Q: The target is a response regulator transcription factor from Streptomyces.

Target sequence: MRRTGELTPAERDVLCLLGAGLSNAEIADQLYLSAGTVKAHISRILTRTGCATRVQAAVLAHEAGLLTNRWALP

Starting nanobody, numbered sequentially along the chain: QVQLVETGGGLVQAGGSLRLSCAASGRTYRGPVMAWFRQAPGTEREFVALISPKGNTKYADSVKGRFVISRDNDKNMAYLQMNSLKSEDTAIYYCGAASLSSIGFDVRAEDFDYWGQGTQVTVSS

Here is the predicted structure of the unmutated complex.
Amino acid sequence: MRRTGELTPAERDVLCLLGAGLSNAEIADQLYLSAGTVKAHISRILTRTGCATRVQAAVLAHEAGLLTNRWALP
Amino acid sequence: QVQLVETGGGLVQAGGSLRLSCAASGRTYRGPVMAWFRQAPGTEREFVALISPKGNTKYADSVKGRFVISRDNDKNMAYLQMNSLKSEDTAIYYCGAASLSSIGFDVRAEDFDYWGQGTQVTVSS
């Protein structure tokens, strides 16, 4: 029951970059956010999507097609 | 909930320069891609340039080397420096904002959530 539909735009951006393999620091740099804000977004993403781990969230990002044809992926 | 206001348009001689500004206000979030599009009468809104929160940029081929997009994240501003202007640059220029993950390699106006009212740029020969 993992779903991305309830994520805010900021959370979806974080999930997309997480799925691309970026560290929290790299995500913060890409989005002009603090590392603390990124950690909070990841925690909320895990809760809202039903993912237990960062790896599961990364797999979800790929399964949901968030990484396909995206300009901003490093 | 985000309001965008463009300024800096006007009449300029071919070969001249202009600098457009886009101010974001209201419930401003800090993470959006900011972009410039333009529209001449009888045409579709055309991509000009975009900039990510980190400062990565993309330009339409028609403006590469002549236009420079920049931003100031702390002031919620985006800028378009337009140099070596040509008559074909005449258009209404629009500022837009979108989330980073909404932007593909083919930048489309429908991927942008917020738009300004536009500012006219007219390049005379």

A: Every structure and outcome here comes from computational prediction, and none from a binding measurement.

Q: What do Ser52→Leu and Gly55→Asp do in the binder's CDR2?

A: Predicted affinity rises. Ser52 lay against target Trp71; leucine keeps that contact and reaches Ala72 too, plausibly giving better nonpolar cover. Position 55 has no steady contact either way. Elsewhere, binder Tyr29 gains a hydrogen bond to target Asp13, while a few CDR2 contacts lapse. Neither change can be credited alone, and both carry forward in the incumbent, the best design so far.

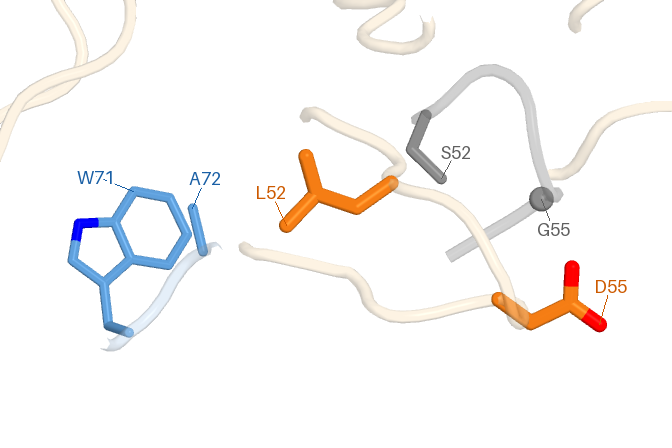
Ser52→Leu and Gly55→Asp are shown with target Trp71 and Ala72, with old side chains gray, new ones orange and target residues blue. The close-ups each come from a single predicted structure, whose polar contacts are dashed; the discussion ignores those that don't recur across predictions.

Q: What about Tyr29→Leu in CDR1 with Leu100→Ile in CDR3?

A: Computed binding goes down sharply, with no reliable pose. Tyr29 rested on target Pro9, Ala10 and Leu33 and hydrogen-bonded to Asp13, which a leucine side chain cannot do. Leu100 nestled against target Leu17, Ala72 and Leu73, where isoleucine's earlier branch may fit poorly. Either change could be responsible.

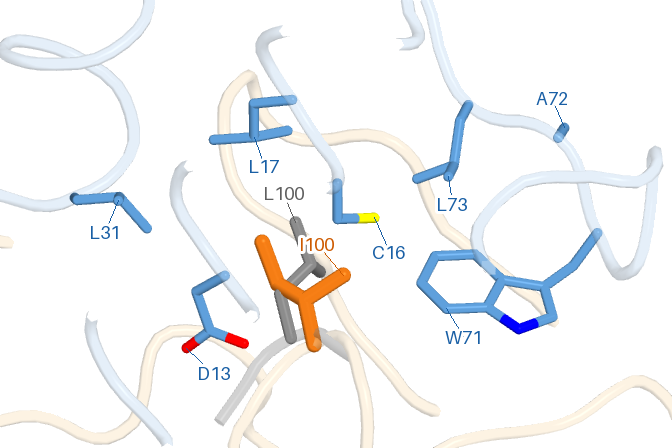
Leu100→Ile is shown with target Asp13, Leu17, Ala72 and Leu73.

Q: And Tyr29→Pro with Leu100→Lys?

A: Predicted affinity falls steeply, and the binder's placement becomes uncertain. Proline lacks the tyrosine's ring and hydroxyl, while lysine brings a charge to a nonpolar patch. Both are plausible costs.

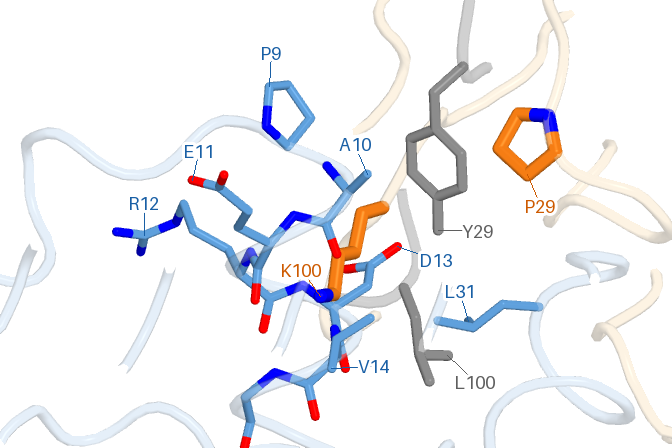
Tyr29→Pro and Leu100→Lys are overlaid on the earlier pose, with target Pro9, Ala10 and Asp13.

Q: How does Pro53→Leu fare in CDR2?

A: Computed binding goes far down. Proline touched target Gln30 and Tyr32; leucine keeps Gln30 but trades Tyr32 for Leu73 and Pro74. Binder Pro32 also loses target Tyr32, and Leu100 loses Ala72. Proline's compact, rigid ring may hold the loop in a shape that suits neighbouring contacts.

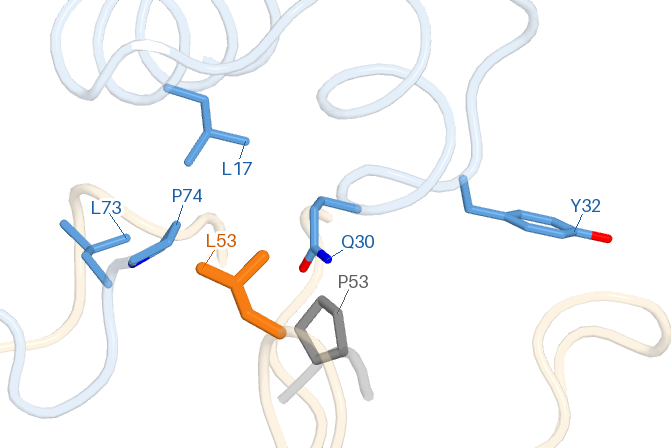
Pro53→Leu is shown with target Gln30, Tyr32, Leu73 and Pro74.

Q: Suppose Pro53→Leu comes with Ile103→Val in CDR3?

A: Predicted affinity falls, though less than with Pro53→Leu alone. Leu53 now meets target Leu17 and Gln30, again leaving Tyr32. The shorter Val103 gives up isoleucine's packing on target Trp71, and its backbone hydrogen bond moves from Asn69 to Arg70. The contacts do not clearly explain the milder loss.

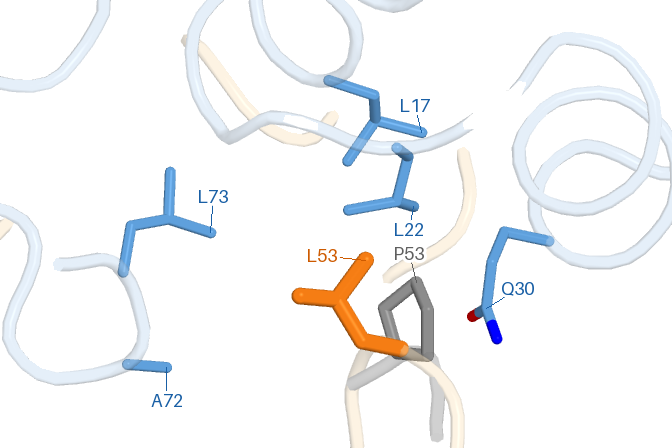
Pro53→Leu is shown with target Leu17 and Gln30, with the old binder overlaid on the new pose.

Q: What follows from Pro53→Phe, Lys58→Trp and Ser101→Asn?

A: A large fall in predicted affinity, without a dependable pose. Phenylalanine replaces the compact proline, tryptophan adds bulk where CDR2's Lys58 lay on target Trp71, and asparagine alters a CDR3 serine that hydrogen-bonded to target Asp13. Their effects cannot be separated.

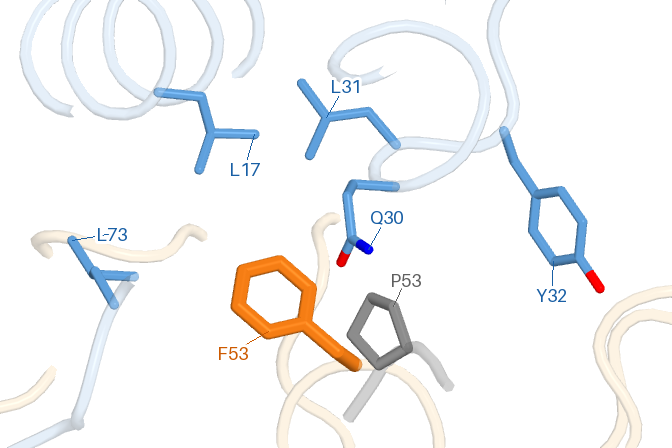
Pro53→Phe is shown with target Gln30, Leu31 and Tyr32.

Q: And Pro53→Arg with Asp55→Gly?

A: Computed binding drops a long way, and no convincing complex forms. Position 55 had no steady contact, so suspicion falls on the long, charged arginine beside target Gln30 and Tyr32. Restoring glycine could also loosen the loop.

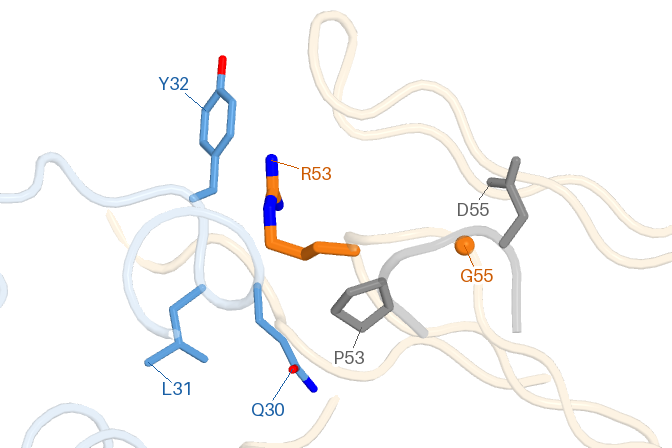
Pro53→Arg and Asp55→Gly are shown with target Gln30, Leu31 and Tyr32.

Q: What does Leu100→Asp do by itself?

A: Predicted affinity falls heavily, leaving the pose unresolved. Leu100 combined backbone hydrogen bonds to target Asp13 and Asn69 with packing on Leu17, Ala72 and Leu73. Aspartate probably fills that greasy patch poorly, and its charge may repel Asp13.

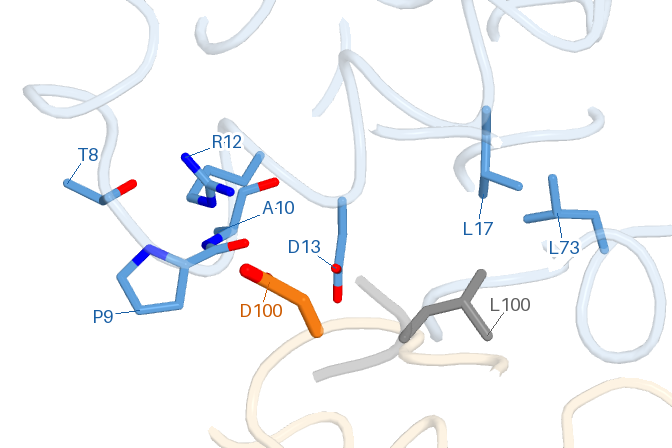
Leu100→Asp is overlaid on the earlier pose, with target Asp13, Leu17 and Leu73.

Q: How about Ser99→Arg, Ser101→His and Gly104→Phe, all in CDR3?

A: Computed binding goes down greatly, with no trustworthy placement. Ser99 only grazed target Pro9 and Asp13, Ser101 hydrogen-bonded to Asp13, and Gly104's backbone bonded to Trp71. Enlarging all three may crowd a loop that lies close to the target.

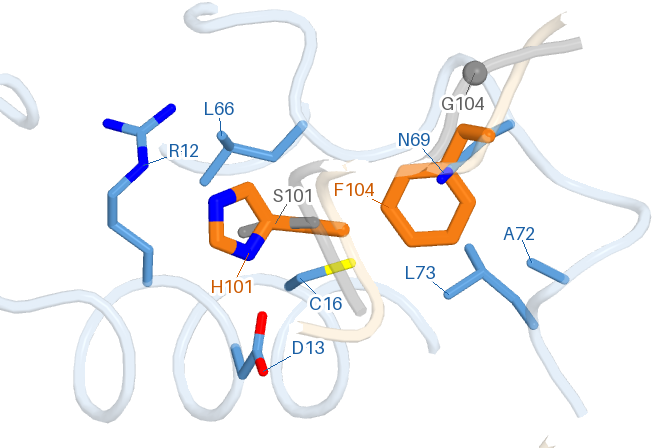
Ser101→His and Gly104→Phe are overlaid on the earlier pose, with target Arg12, Asp13 and Asn69.

Q: What if Ser101→Tyr is the only change?

A: Predicted affinity holds about level, so the incumbent stays. Tyrosine keeps the backbone hydrogen bond to target Asp13, loses serine's side-chain bond, and packs against Arg12, Cys16 and Leu66. Binder Ile103 and Val107 each lose a contact. The gains and losses seem to cancel, and this position evidently has room for a ring.

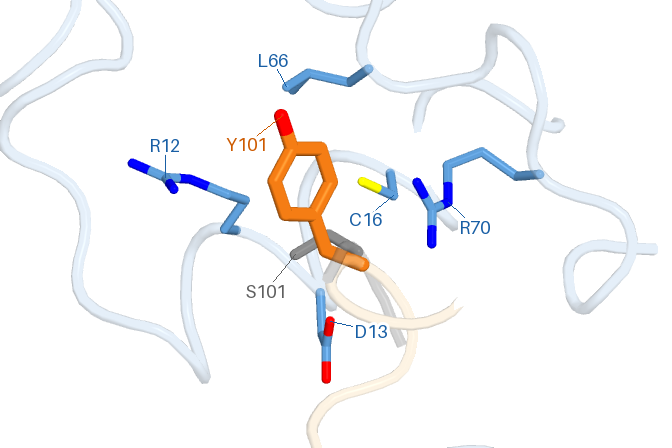
Ser101→Tyr is shown with target Arg12, Asp13, Cys16 and Leu66.

Q: What happens with Phe105→Pro in CDR3?

A: Computed binding goes up, and this variant becomes the incumbent. Phenylalanine packed on target Thr68 and Trp71; proline instead makes a backbone hydrogen bond to Trp71, while Gly104's backbone bond shifts from Trp71 to Asn69. Proline may brace the loop in a useful shape, outweighing the lost aromatic packing.

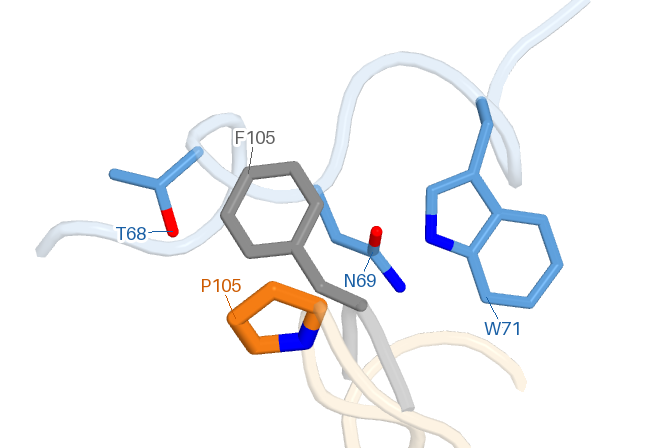
Phe105→Pro is shown with target Thr68, Asn69 and Trp71.

Q: And Lys58→Gln, Ser99→Asp and Ser101→Gly together?

A: Predicted affinity falls markedly, and no pose can be trusted. Glutamine shortens the chain lying on target Trp71, aspartate puts a negative charge near Asp13, and glycine removes the side chain that touched Arg12 and bonded to Asp13. Any of these might contribute.

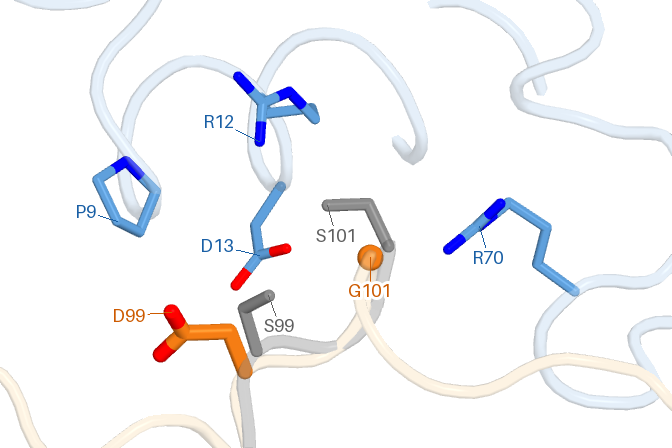
Ser99→Asp and Ser101→Gly are shown with target Pro9, Arg12 and Asp13.

Q: What about Gly31→Tyr in CDR1, with Ala98→Gly and Ile103→Met in CDR3?

A: Predicted affinity rises, and all three enter the incumbent. Gly31 only brushed target Asp13, whereas tyrosine packs on Pro9, a good partner for an aromatic ring. Met103 stays on target Trp71 but lacks isoleucine's backbone bond to Asn69, a residue that Leu100's backbone now engages. Position 98 has no steady contact before or after. Binder Lys54 gains packing on target Asp29, while some contacts with Leu33 and Tyr32 fade. The benefit belongs to the set.

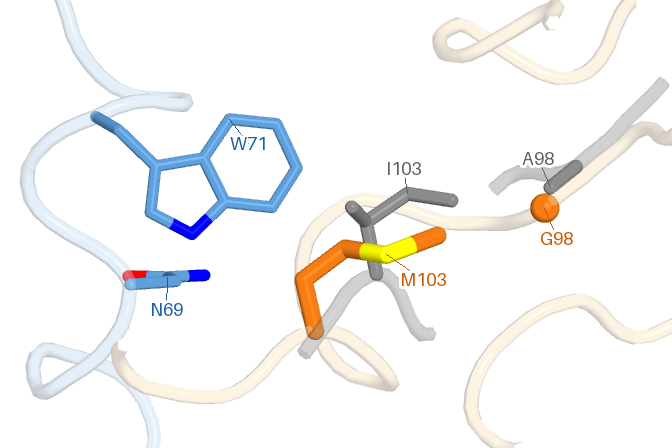
Ala98→Gly and Ile103→Met are shown with target Asn69 and Trp71.

Q: How does Pro105→Trp turn out?

A: Computed binding goes down steeply, with no credible pose. In the incumbent, Pro105 rests against target Thr68. Since phenylalanine also did less well here, proline's backbone constraint probably matters more than a large aromatic surface.

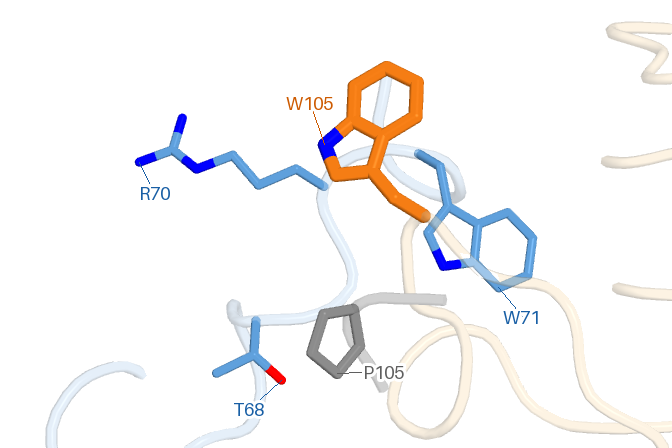
Pro105→Trp is overlaid on the earlier pose, with target Thr68, Arg70 and Trp71.

Q: And Gly104→Asn?

A: The fall in predicted affinity is large. The incumbent's Gly104 again has a backbone hydrogen bond to target Trp71, which asparagine only skims. Binder Ser101 also loses its side-chain bond to Asp13 and its contact with Arg12, and Leu100 stops packing on Asp13. Glycine may allow a close approach or tight turn on which the rest of CDR3 depends.

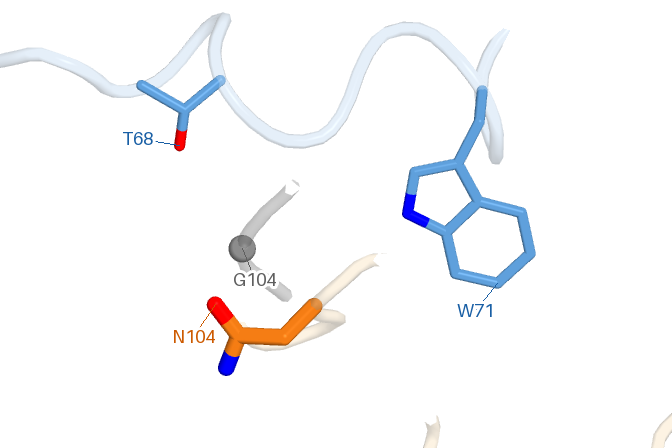
Gly104→Asn is shown with target Thr68 and Trp71.

Q: What do Ser102→Glu and Met103→Leu do in CDR3?

A: Computed binding goes down substantially. Ser102 had no steady contact, and glutamate forms a salt bridge with target Arg12. Leu103 still packs on Trp71. However, binder Leu52 loses Trp71, and Leu100 loses packing on Asp13 and Ala72. The new charge pair apparently cannot repay the disturbed packing, whichever change causes it.

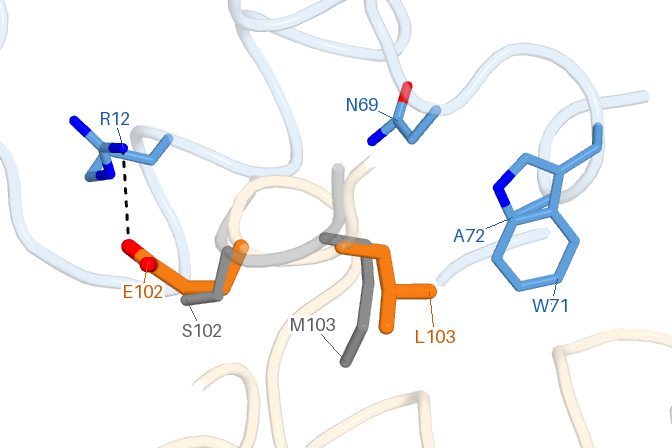
Ser102→Glu and Met103→Leu are shown with target Arg12 and Trp71.

Q: What if Leu50→Trp in CDR2 accompanies Gly104→Asn?

A: Predicted affinity falls a long way, and the binder finds no reliable position. Both original residues contacted target Trp71. Tryptophan might crowd that ring, but Gly104→Asn is costly enough alone to obscure its effect.

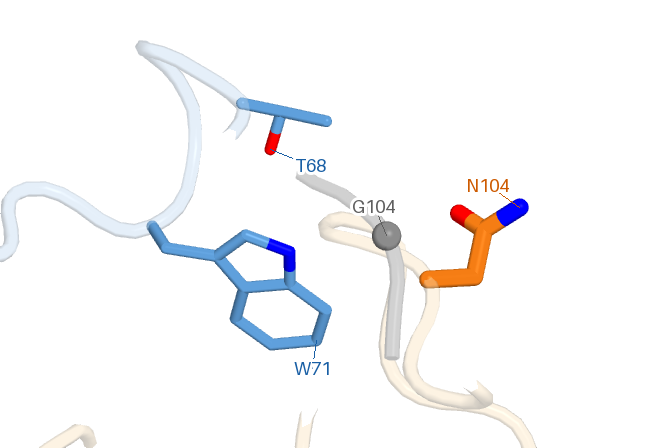
Gly104→Asn is shown with target Thr68 and Trp71.

Q: And Leu52→Arg with Gly104→Phe?

A: Computed binding goes sharply down, with the pose left uncertain. Arginine puts a charge where leucine covered target Trp71 and Ala72, and phenylalanine adds bulk where glycine's backbone met Trp71. This fits the other replacements of Gly104, though neither change is isolated.

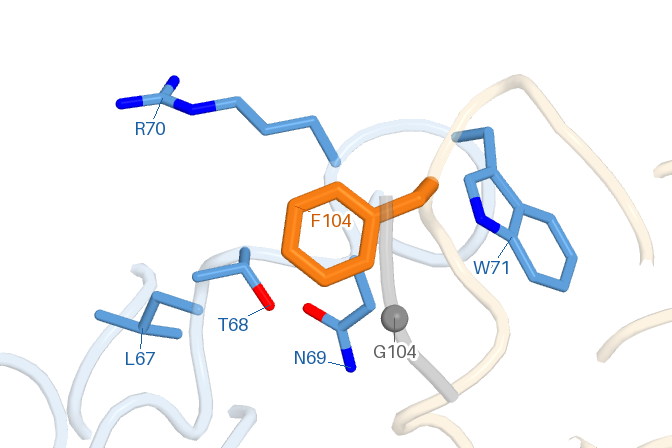
Gly104→Phe is overlaid on the earlier pose, with target Thr68, Asn69 and Trp71.

Q: Which design is best overall?

A: The incumbent carrying Gly31→Tyr, Ser52→Leu, Gly55→Asp, Ala98→Gly, Ile103→Met and Phe105→Pro. Its predicted affinity is far above the starting nanobody's, and its interface is modelled with confidence.

Final sequence: QVQLVETGGGLVQAGGSLRLSCAASGRTYRYPVMAWFRQAPGTEREFVALILPKDNTKYADSVKGRFVISRDNDKNMAYLQMNSLKSEDTAIYYCGAGSLSSMGPDVRAEDFDYWGQGTQVTVSS

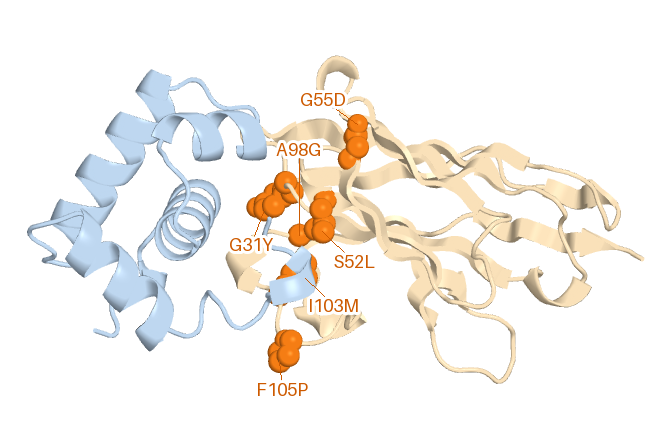
The final complex is shown with the target pale blue, the binder pale orange and side chains that differ from the start as orange spheres.

Q: What does this target want from a binder?

A: The predictions favor surrounding target Trp71 with largely nonpolar side chains, here Leu50, Leu52, Met103, Val107 and the stem of Lys58. Target Asp13 suits hydrogen-bond donors, supplied by binder Tyr29, Ser101 and the backbone of Leu100, although tyrosine serves about equally at 101. Leucine at 100 fills the patch at target Leu17 and Ala72, and binder Tyr29 and Tyr31 cover target Pro9. At the edge, Lys54 forms a salt bridge with target Asp29.

Loop shape appears just as important, with proline favored at 53 and 105 and glycine at 104. The predictions argue against charge at 100, larger residues at those three shaping positions, and gaining a salt bridge at the expense of packing around target Trp71 and Ala72.